Designing an antibody against a Hyphomicrobiales excisionase

The most distinctive residue of this site is an arginine on one of the excisionase's strands, ringed in the starting design by acidic side chains from the antibody's light chain. The target is an excisionase from Hyphomicrobiales, possibly a single domain of it, and the binder is an antibody Fv.

Target: MNTVQNDAVAYSVADAARVSGMGRSTVYNAISAGELKARKLGKRTVVLRTDLEEWLAGAPIYSAETKADCPANRAA

Starting design: VH: QVQLVQSGGGLVQPGGSLRVSCAASGFTFNNFAMDWVRQAPGKGFEWVGRSIFFANRVTTEYAASVRGRFTISRHTSEDLLYLELNTVKTEDTAVYFCARLGIPGLPLGGNEEGGAIWGQGTMVTVSS VL: DIQMTQSPSSVSASVGDRVIITCRASQGIIDELAWYQQKPGRAPRLLIYDADDLASGVPSRFSGRGSGTEFTLTINSLQPEDFATYYCQQDFGIPLTFGGGTKVEIK

Predicted complex (target, then binder):
Amino acid sequence: MNTVQNDAVAYSVADAARVSGMGRSTVYNAISAGELKARKLGKRTVVLRTDLEEWLAGAPIYSAETKADCPANRAA
Amino acid sequence: QVQLVQSGGGLVQPGGSLRVSCAASGFTFNNFAMDWVRQAPGKGFEWVGRSIFFANRVTTEYAASVRGRFTISRHTSEDLLYLELNTVKTEDTAVYFCARLGIPGLPLGGNEEGGAIWGQGTMVTVSS
Amino acid sequence: DIQMTQSPSSVSASVGDRVIITCRASQGIIDELAWYQQKPGRAPRLLIYDADDLASGVPSRFSGRGSGTEFTLTINSLQPEDFATYYCQQDFGIPLTFGGGTKVEIK
Repeated sequence: MNTVQNDAVAYSVADAARVSGMGRSTVYNAISAGELKARKLGKRTVVLRTDLEEWLAGAPIYSAETKADCPANRAA
Repeated sequence: QVQLVQSGGGLVQPGGSLRVSCAASGFTFNNFAMDWVRQAPGKGFEWVGRSIFFANRVTTEYAASVRGRFTISRHTSEDLLYLELNTVKTEDTAVYFCARLGIPGLPLGGNEEGGAIWGQGTMVTVSS
Repeated sequence: DIQMTQSPSSVSASVGDRVIITCRASQGIIDELAWYQQKPGRAPRLLIYDADDLASGVPSRFSGRGSGTEFTLTINSLQPEDFATYYCQQDFGIPLTFGGGTKVEIK
């Protein structure tokens, strides 16, 4: 089994935030809430590329009916 | 063999432009964040910027000292990383290193050379 | 930005000496700190990552300790090839930042 090549990509929490367009605290909150899978590498918290992609793909689809309730609309 | 081989550099006048290149081999280039770090003569290190490939897009981040003047580009099919220095100043004089700093110790393929890989450095001199 | 303060700036030492270098972060970085060795005209060489993990091929006389904001590199019986400049570097946050360096010189 040679799965290590395909699973080579992991991100720090900071880099996961950067590539997803989210804030670092947003990524940590998603991890804490169980919405974004994270792994421990020693004391480090890392996010696998595939788990980050899955988390982003699972975000609610924007519609005009939910515009007022979108998290971005309540940020100031 | 995992390595980063740099080329380019040299003398440039203030306000001018220069490109430094970095060729990666021996690892899956697109799976790793890549960094540029510089060291002024007789000084310590300053991080310049980072390039990450994700979801078929390149995301870049820059140190404040170079943002708007420098551009990092990644040629993913050729495993090449570039740093374009524009509107250069004398304080940009430094040895520029490309590096894979990533997450040290991550068992990627089980064959990590301590996690961090550095190129040999390229001197850029900004002088009249 | 996370400031890394490294001390001492230089050390005069003899072969066989124990050398201790300290690095302080301006905020908590858990254990996301690396130590590098650099000789003139060369790229830095990774010695320690995650505060206390020895990089591949690095002699066991090098060790690291610390977490949070305080970190040390110890060279436990200095060898002739260890006269170099040493830098700490945090990778907890962007921008990555480095200590000012510690030059270890022959006495």

Binder residues are marked HC (heavy chain) or LC (light chain) and numbered sequentially along each chain, without an antibody numbering scheme. Unmarked residues, such as that arginine, Arg44, belong to the target. Every structure and every effect on binding here is a computational prediction, with nothing measured. Each trial modifies the current lead, and its replacements are carried forward only if it takes the lead.

Trial 1. The replacements are HC Ile103 to Pro, HC Leu108 to Val and LC Asp91 to Glu. In CDR-H3, the isoleucine rests against Ala10, Tyr11, Arg44 and Val46, and the leucine grazes Asp7 and Ala8. The CDR-L3 aspartate forms a salt bridge with Arg44. This set leaves predicted affinity about as it is, so the starting design stays. The variant cannot be placed reliably, leaving the apparent tolerance unexplained.

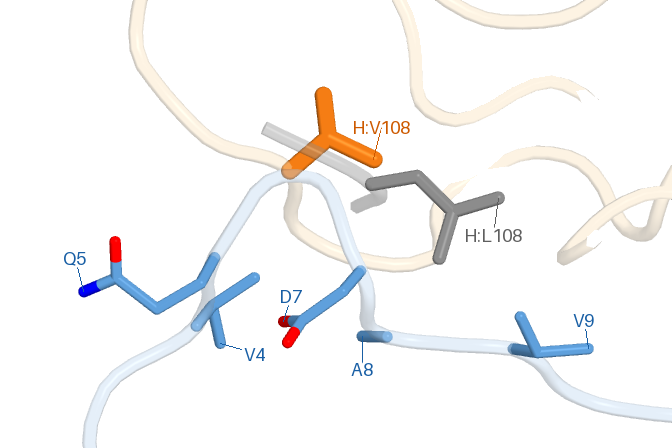
HC Leu108 to Val near the target's Asp7 and Ala8, with the old side chain gray, the new one orange and target residues blue. In every panel, a dashed line is a polar contact in that particular model; the text counts only contacts that most of the models share.

Trial 2. HC Arg50 goes to His, HC Ile52 to Met and LC Glu32 to Val. In CDR-H2, the arginine pairs with helical Asp15 and the isoleucine lies against Tyr11, Asp15 and Val19. The CDR-L1 glutamate pairs with Arg44. What these changes produce is weaker predicted binding. The new contacts are uncertain, but a short, mostly neutral histidine and an uncharged valine probably forfeit both salt bridges.

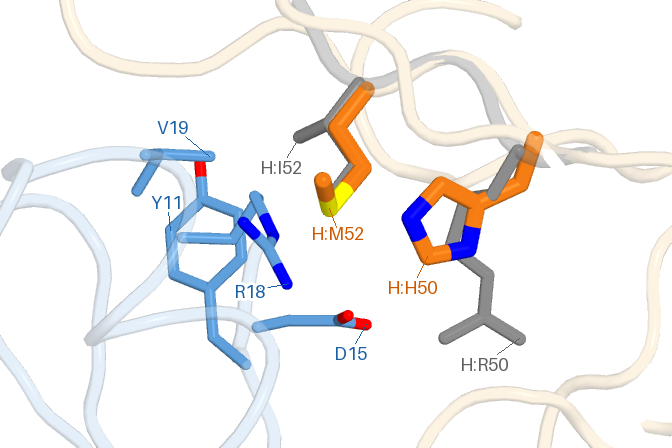
HC Ile52 to Met and HC Arg50 to His, overlaid on the earlier pose near Tyr11, Asp15 and Val19.

Trial 3. In CDR-L1, LC Ile30 goes to Ser and LC Asp31 to Tyr. The isoleucine has no lasting contact, while the aspartate forms a salt bridge with Lys43, in a target loop. Modelled binding under this pair is improved, and it becomes the current lead. The serine stays off the target, the tyrosine lies against Lys43, and LC Asp53 picks up a salt bridge to that lysine. The gain may come from covering the lysine's hydrocarbon stem while still pairing its charge.

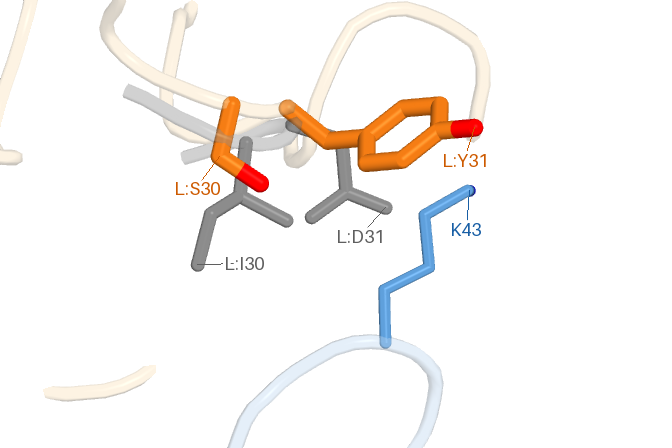
LC Asp31 to Tyr and LC Ile30 to Ser, shown with Lys43.

Trial 4. The replacements are HC Ile52 to Asp, at the contact with Tyr11, Asp15 and Val19, and LC Tyr31 to Asn, beside Lys43. The expected effect on affinity is strongly detrimental. No dependable structure emerges. An aspartate would bring negative charge to a partly nonpolar patch next to Asp15, and asparagine would offer Lys43 less surface than a ring.

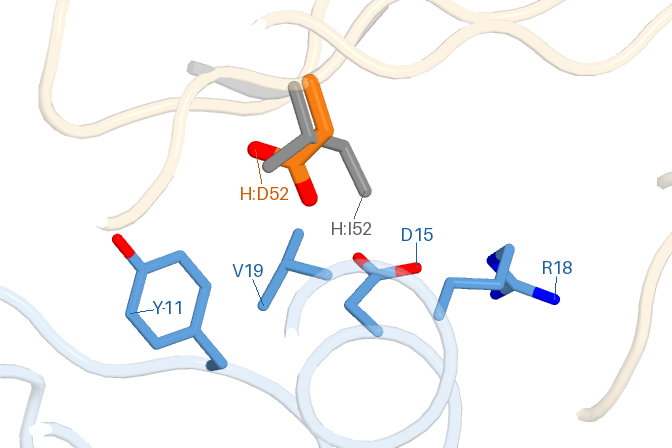
HC Ile52 to Asp, overlaid on the earlier pose near Tyr11, Asp15 and Val19.

Trial 5. HC Phe54 goes to Pro and HC Gly110 to Met. The CDR-H2 phenylalanine nestles among Tyr11, Val19, Arg49, Leu52, Glu53 and Leu56, whereas the CDR-H3 glycine makes no consistent contact. Predicted binding deteriorates sharply versus the current lead. The binding mode is unresolved, but proline probably leaves this largely helical pocket unfilled and constrains the loop's backbone.

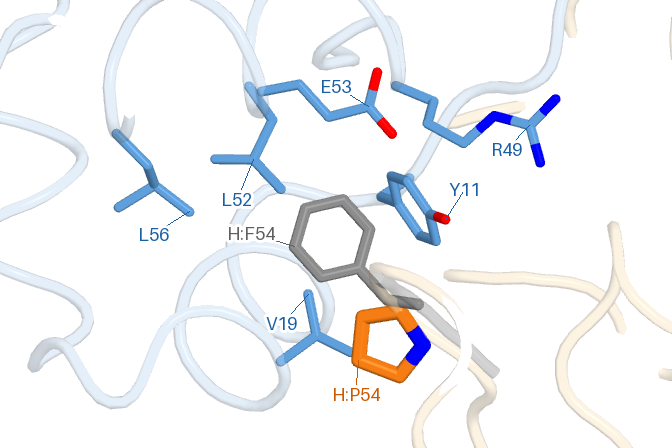
HC Phe54 to Pro, overlaid on the earlier pose among Tyr11, Val19, Leu52 and Leu56.

Trial 6. HC Pro104, which leans on Arg44 from CDR-H3, goes to Asp. LC Asp52, a CDR-L2 salt-bridge partner of Lys43, goes to Lys. The computed outcome for engagement of the target is a loss. Without a trustworthy structure the cause is uncertain, though putting one lysine opposite another would turn attraction into repulsion.

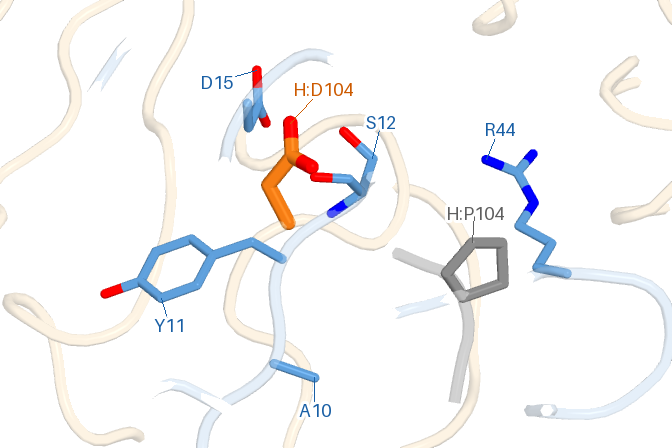
HC Pro104 to Asp, overlaid on the earlier pose near Ser12, Asp15 and Arg44.

Trial 7. The replacements are HC Ile103 to Val, LC Asp50 to Asn and LC Asp53 to Glu. In the current lead, the isoleucine touches Tyr11, Ser12 and Val46, and the CDR-L2 aspartates pair with Arg44 and Lys43 respectively. The combination weakens predicted affinity. Its contacts cannot be assigned with confidence. Each change looks conservative, but asparagine removes a charge facing Arg44, which may be the costly step.

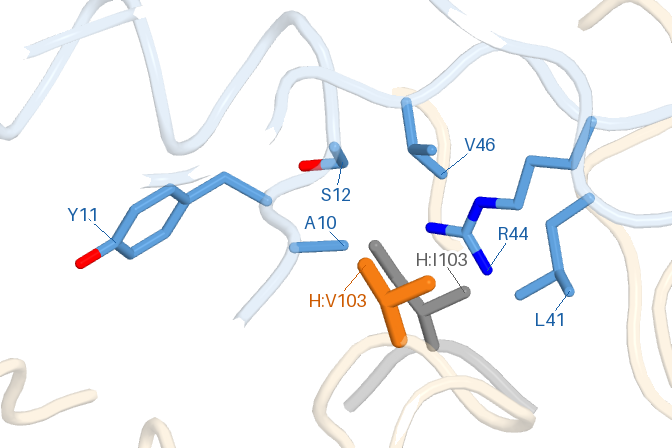
HC Ile103 to Val, shown with Tyr11, Ser12 and Val46.

Trial 8. HC Phe54, in its pocket, goes to Tyr, while HC Pro104 goes to Ile and LC Glu32 to Lys, both at contacts with Arg44. What this produces is much weaker modelled binding. There is no reliable pose to inspect. The pocket may lack room or a partner for a hydroxyl, and the new lysine would face a like charge, so either could be responsible.

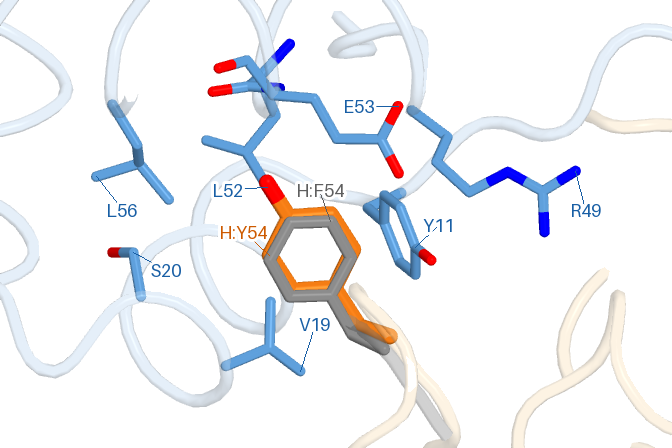
HC Phe54 to Tyr, overlaid on the earlier pose among Tyr11, Val19, Ser20 and Leu56.

Trial 9. The replacements are HC Phe54 to Val, HC Pro104 to Gln and HC Gly110 to Ser. The old residues respectively fill the pocket, touch Arg44 and lack a regular partner. Predicted binding under these changes is severely impaired. The variant's placement is unclear. Valine is hydrophobic but probably too short to reach the surfaces the ring covers, and the CDR-H3 changes may add to the cost.

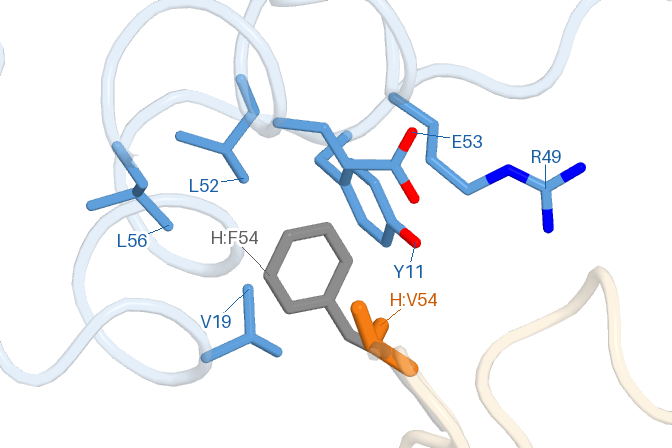
HC Phe54 to Val, overlaid on the earlier pose among Tyr11, Val19, Leu52 and Leu56.

Trial 10. HC Thr59, lying against helical Arg18 from CDR-H2, goes to Leu, and LC Asp50, paired with Arg44, goes to Asn. The expected effect on affinity is detrimental. The leucine contacts Val19 instead. The asparagine still touches Arg44 but forms no salt bridge, and LC Asp53 loses its bridge to Lys43. As in trial 7, the charge at LC position 50 seems to matter more than its shape.

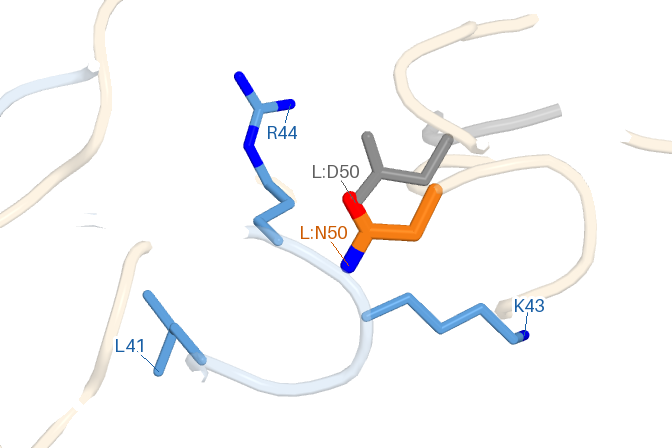
LC Asp50 to Asn, shown with Leu41, Lys43 and Arg44.

Trial 11. HC Arg50, the partner of Asp15, goes to Lys, and HC Leu108, which brushes Asn6, Ala8 and Leu41, goes to Met. Modelled binding falls far below that of the current lead. No clear arrangement is found. Lysine keeps the charge but lacks arginine's reach and flat hydrogen-bonding head, which Asp15 may require. The methionine's share cannot be separated out.

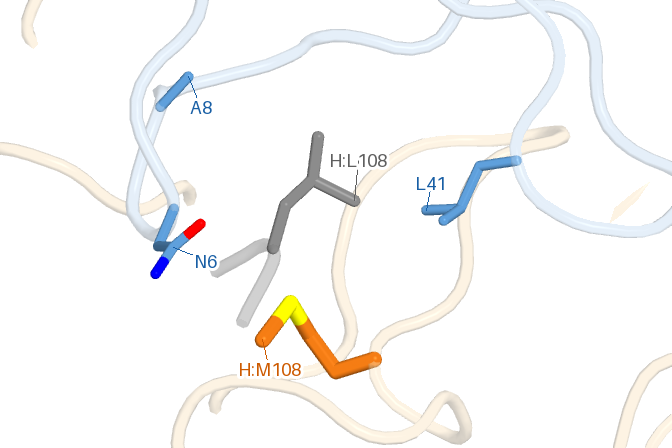
HC Leu108 to Met, overlaid on the earlier pose near Asn6, Ala8 and Leu41.

Trial 12. HC Ile103, against Tyr11, Ser12 and Val46, goes to Thr, and HC Gly109, just reaching Asn6, goes to Ala. The computed outcome is essentially no change, and neither is kept. The threonine only skims Ala10, Tyr11 and Ser12, and the alanine remains at the edge of Asn6. The isoleucine's hydrophobic contact therefore appears dispensable.

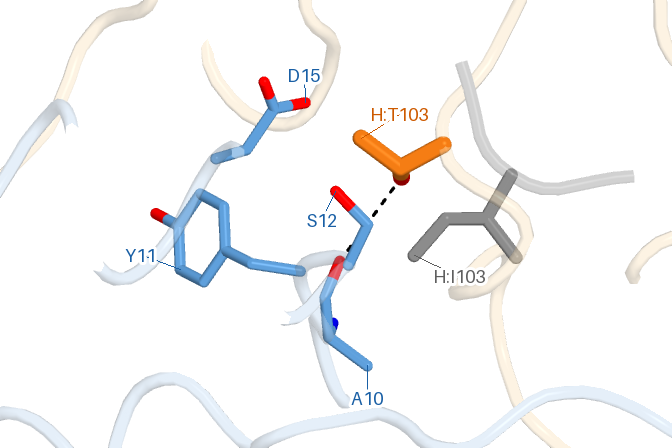
HC Ile103 to Thr near Ala10, Tyr11 and Ser12, with the old binder overlaid on the new pose.

Trial 13. The replacements are HC Asn31 to Trp, LC Tyr31 to Trp and LC Asp53 to Tyr. The CDR-H1 asparagine touches Val9 and hydrogen-bonds to Arg49, the tyrosine lies along Lys43, and the aspartate pairs with that lysine. Together they weaken predicted affinity. HC Trp31 meets Asp7 and Val9, LC Trp31 meets Lys43 and Arg44, and LC Tyr53 meets Lys43. The added aromatic surface apparently fails to repay the lost hydrogen bond and salt bridge.

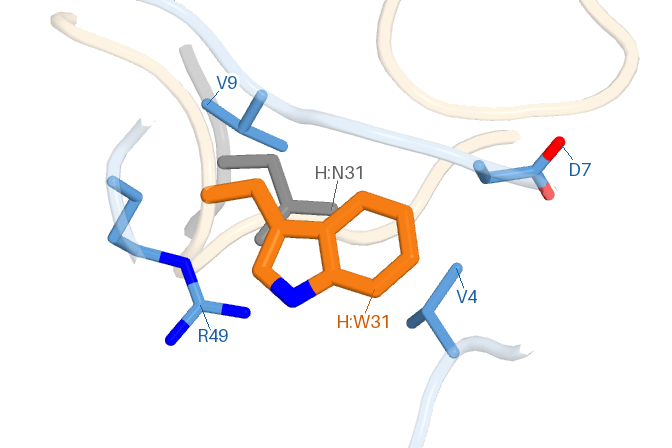
HC Asn31 to Trp, shown with Asp7, Val9 and Arg49.

Trial 14. HC Phe54 goes to Trp in the pocket, HC Gly109 to Gln near Asn6, and LC Asp50 to Glu opposite Arg44. The result is much weaker predicted binding. The complex is too uncertain to yield contacts. Tryptophan may overfill the pocket, and the longer glutamate may misplace its charge. Smaller and larger substitutes for HC Phe54 both accompany heavy losses, suggesting a close fit, although none is tested alone.

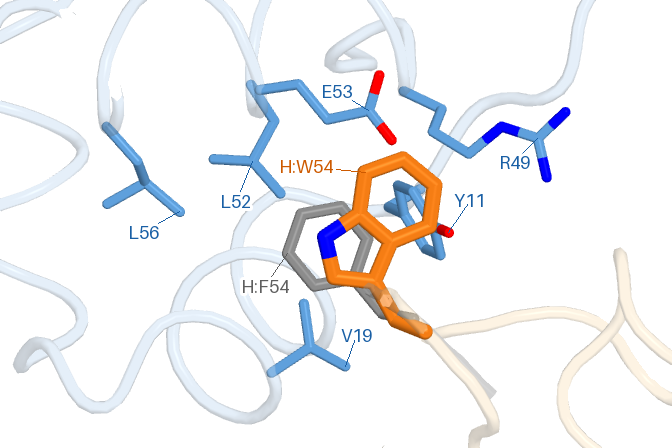
HC Phe54 to Trp, overlaid on the earlier pose among Tyr11, Val19, Leu52 and Leu56.

Trial 15. LC Tyr31, alongside Lys43, goes to Phe, and LC Phe92 of CDR-L3, whose backbone hydrogen-bonds to helical Arg24, goes to Asp. Modelled binding is roughly preserved, and the current lead stands. The new ring still lies against Lys43, suggesting that the tyrosine's hydroxyl adds little. The aspartate only brushes Arg24, so an opposite charge nearby does not guarantee a salt bridge.

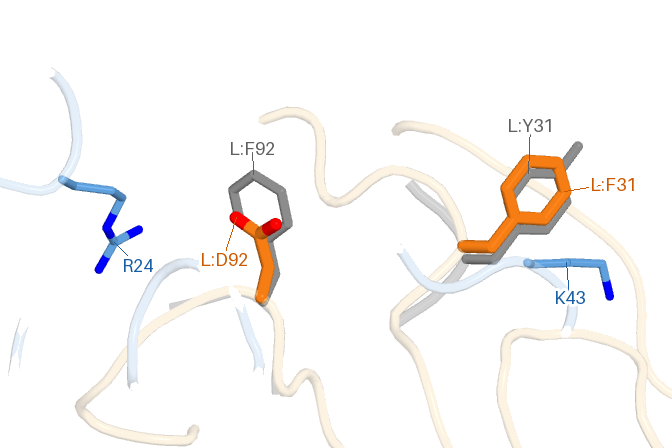
LC Tyr31 to Phe and LC Phe92 to Asp, shown with Arg24 and Lys43.

Trial 16. The replacements are HC Pro104 to Tyr, HC Leu108 to Met and LC Asp91 to Gly. The proline touches Arg44, the aspartate pairs with it, and the leucine grazes Asn6, Ala8 and Leu41. The expected effect on affinity is detrimental. The pose is in doubt, but glycine removes a charge that the glutamate of trial 1 retains, and tyrosine may crowd CDR-H3.

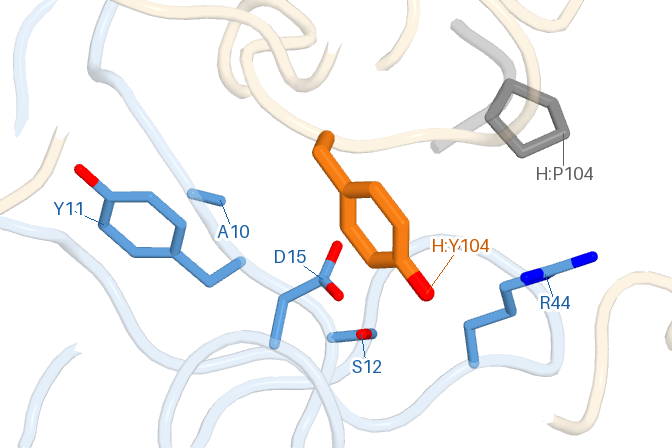
HC Pro104 to Tyr, overlaid on the earlier pose near Ser12, Asp15 and Arg44.

Trial 17. HC Ala33 goes to Ser, HC Leu106 to Phe and LC Ile94 to Phe. The CDR-H1 alanine just reaches Asp15, the CDR-H3 leucine rests on Leu41, and the CDR-L3 isoleucine has no stable contact. Predicted binding improves, making this the current lead. The serine hydrogen-bonds to Asp15. HC Phe106 spreads over Ala8, Ala10, Leu41 and Leu48, LC Phe94 meets Ala14 and Arg18, and HC Ile52 now reaches Arg18 too. Each replacement plausibly helps by adding contact without giving up a charge pair.

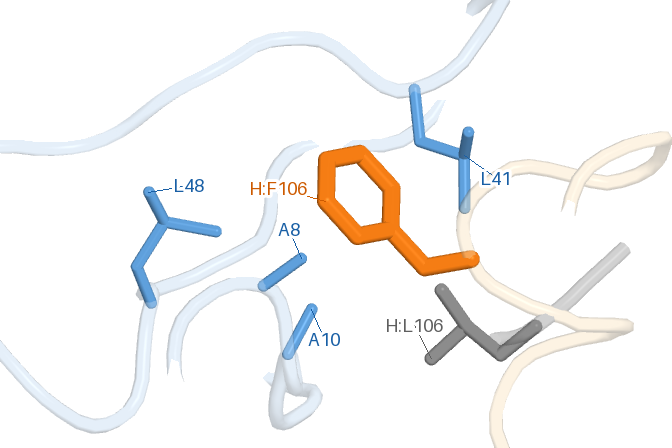
HC Leu106 to Phe, shown with Ala8, Ala10, Leu41 and Leu48.

Trial 18. The replacements are HC Asn31 to Asp, HC Ile103 to Glu and HC Pro104 to Gly. The asparagine touches Val9, the isoleucine lies against Ala10, Tyr11, Ser12 and Val46, and the proline skims Leu41 and Arg44. The computed outcome is an improvement, and the variant takes the lead. The aspartate keeps Val9 and gains a salt bridge to Arg49, while the glutamate only grazes Arg44. Backbone hydrogen bonds appear from HC Gly104 to Ser12, HC Gly105 to Asp15 and HC Phe106 to Ala10. HC Thr59 gains Val19, though LC Glu32 no longer presses against Arg44. Glycine may let CDR-H3 settle against the target's backbone in a way that the larger substitutes cannot, but its contribution is not isolated.

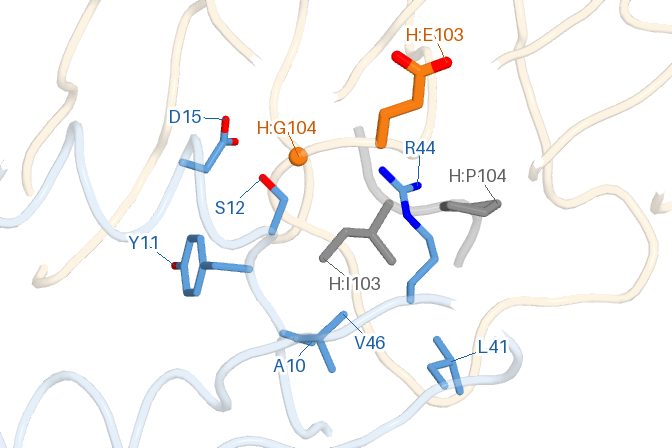
HC Ile103 to Glu and HC Pro104 to Gly, shown with Ala10, Ser12, Asp15 and Arg44.

The best design overall combines the replacements of trials 3, 17 and 18. It is predicted to bind far better than the starting design, with moderate confidence in the modelled interface.

Final design: VH: QVQLVQSGGGLVQPGGSLRVSCAASGFTFNDFSMDWVRQAPGKGFEWVGRSIFFANRVTTEYAASVRGRFTISRHTSEDLLYLELNTVKTEDTAVYFCARLGEGGFPLGGNEEGGAIWGQGTMVTVSS VL: DIQMTQSPSSVSASVGDRVIITCRASQGISYELAWYQQKPGRAPRLLIYDADDLASGVPSRFSGRGSGTEFTLTINSLQPEDFATYYCQQDFGFPLTFGGGTKVEIK

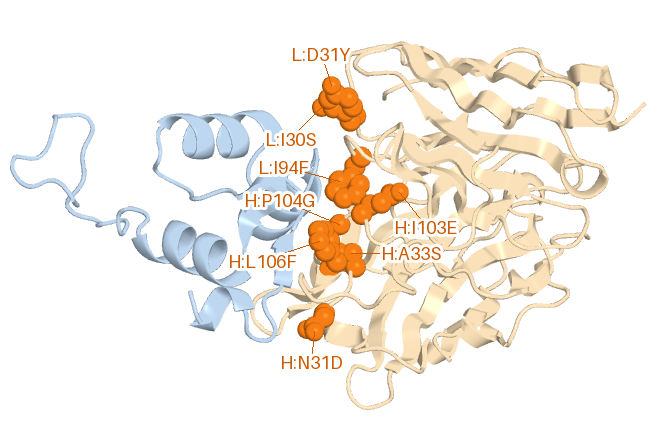
The whole final complex, with the target pale blue, the binder pale orange and side chains that differ from the start as orange spheres.

What does this target want from a binder? Because the replacements come in groups, the answer for any one position is an inference. The predictions favor phenylalanine at HC position 54, in the pocket around Tyr11, Val19, Leu52 and Leu56, with nonpolar HC Ile52 beside it. Aromatic rings also suit HC position 106, against Ala10 and Leu41, LC position 94, against Ala14 and Arg18, and LC position 31, along Lys43.

They also favor matched polar partners: LC Asp50 and LC Asp91 for Arg44, LC Asp52 and LC Asp53 for Lys43, HC Asp31 for Arg49, and HC Arg50 with HC Ser33 for Asp15. HC Glu61 pairs with Arg18 in both the starting and final designs, but is untested. In CDR-H3, glycine at position 104 accompanies backbone hydrogen bonding to the target, while position 103 need not be hydrophobic.

The predictions disfavor resizing the ring at HC position 54, replacing HC Arg50 even with lysine, putting an acid at HC position 52, neutralizing or reversing the charges that face Lys43 and Arg44, and trading polar pairs for aromatic bulk.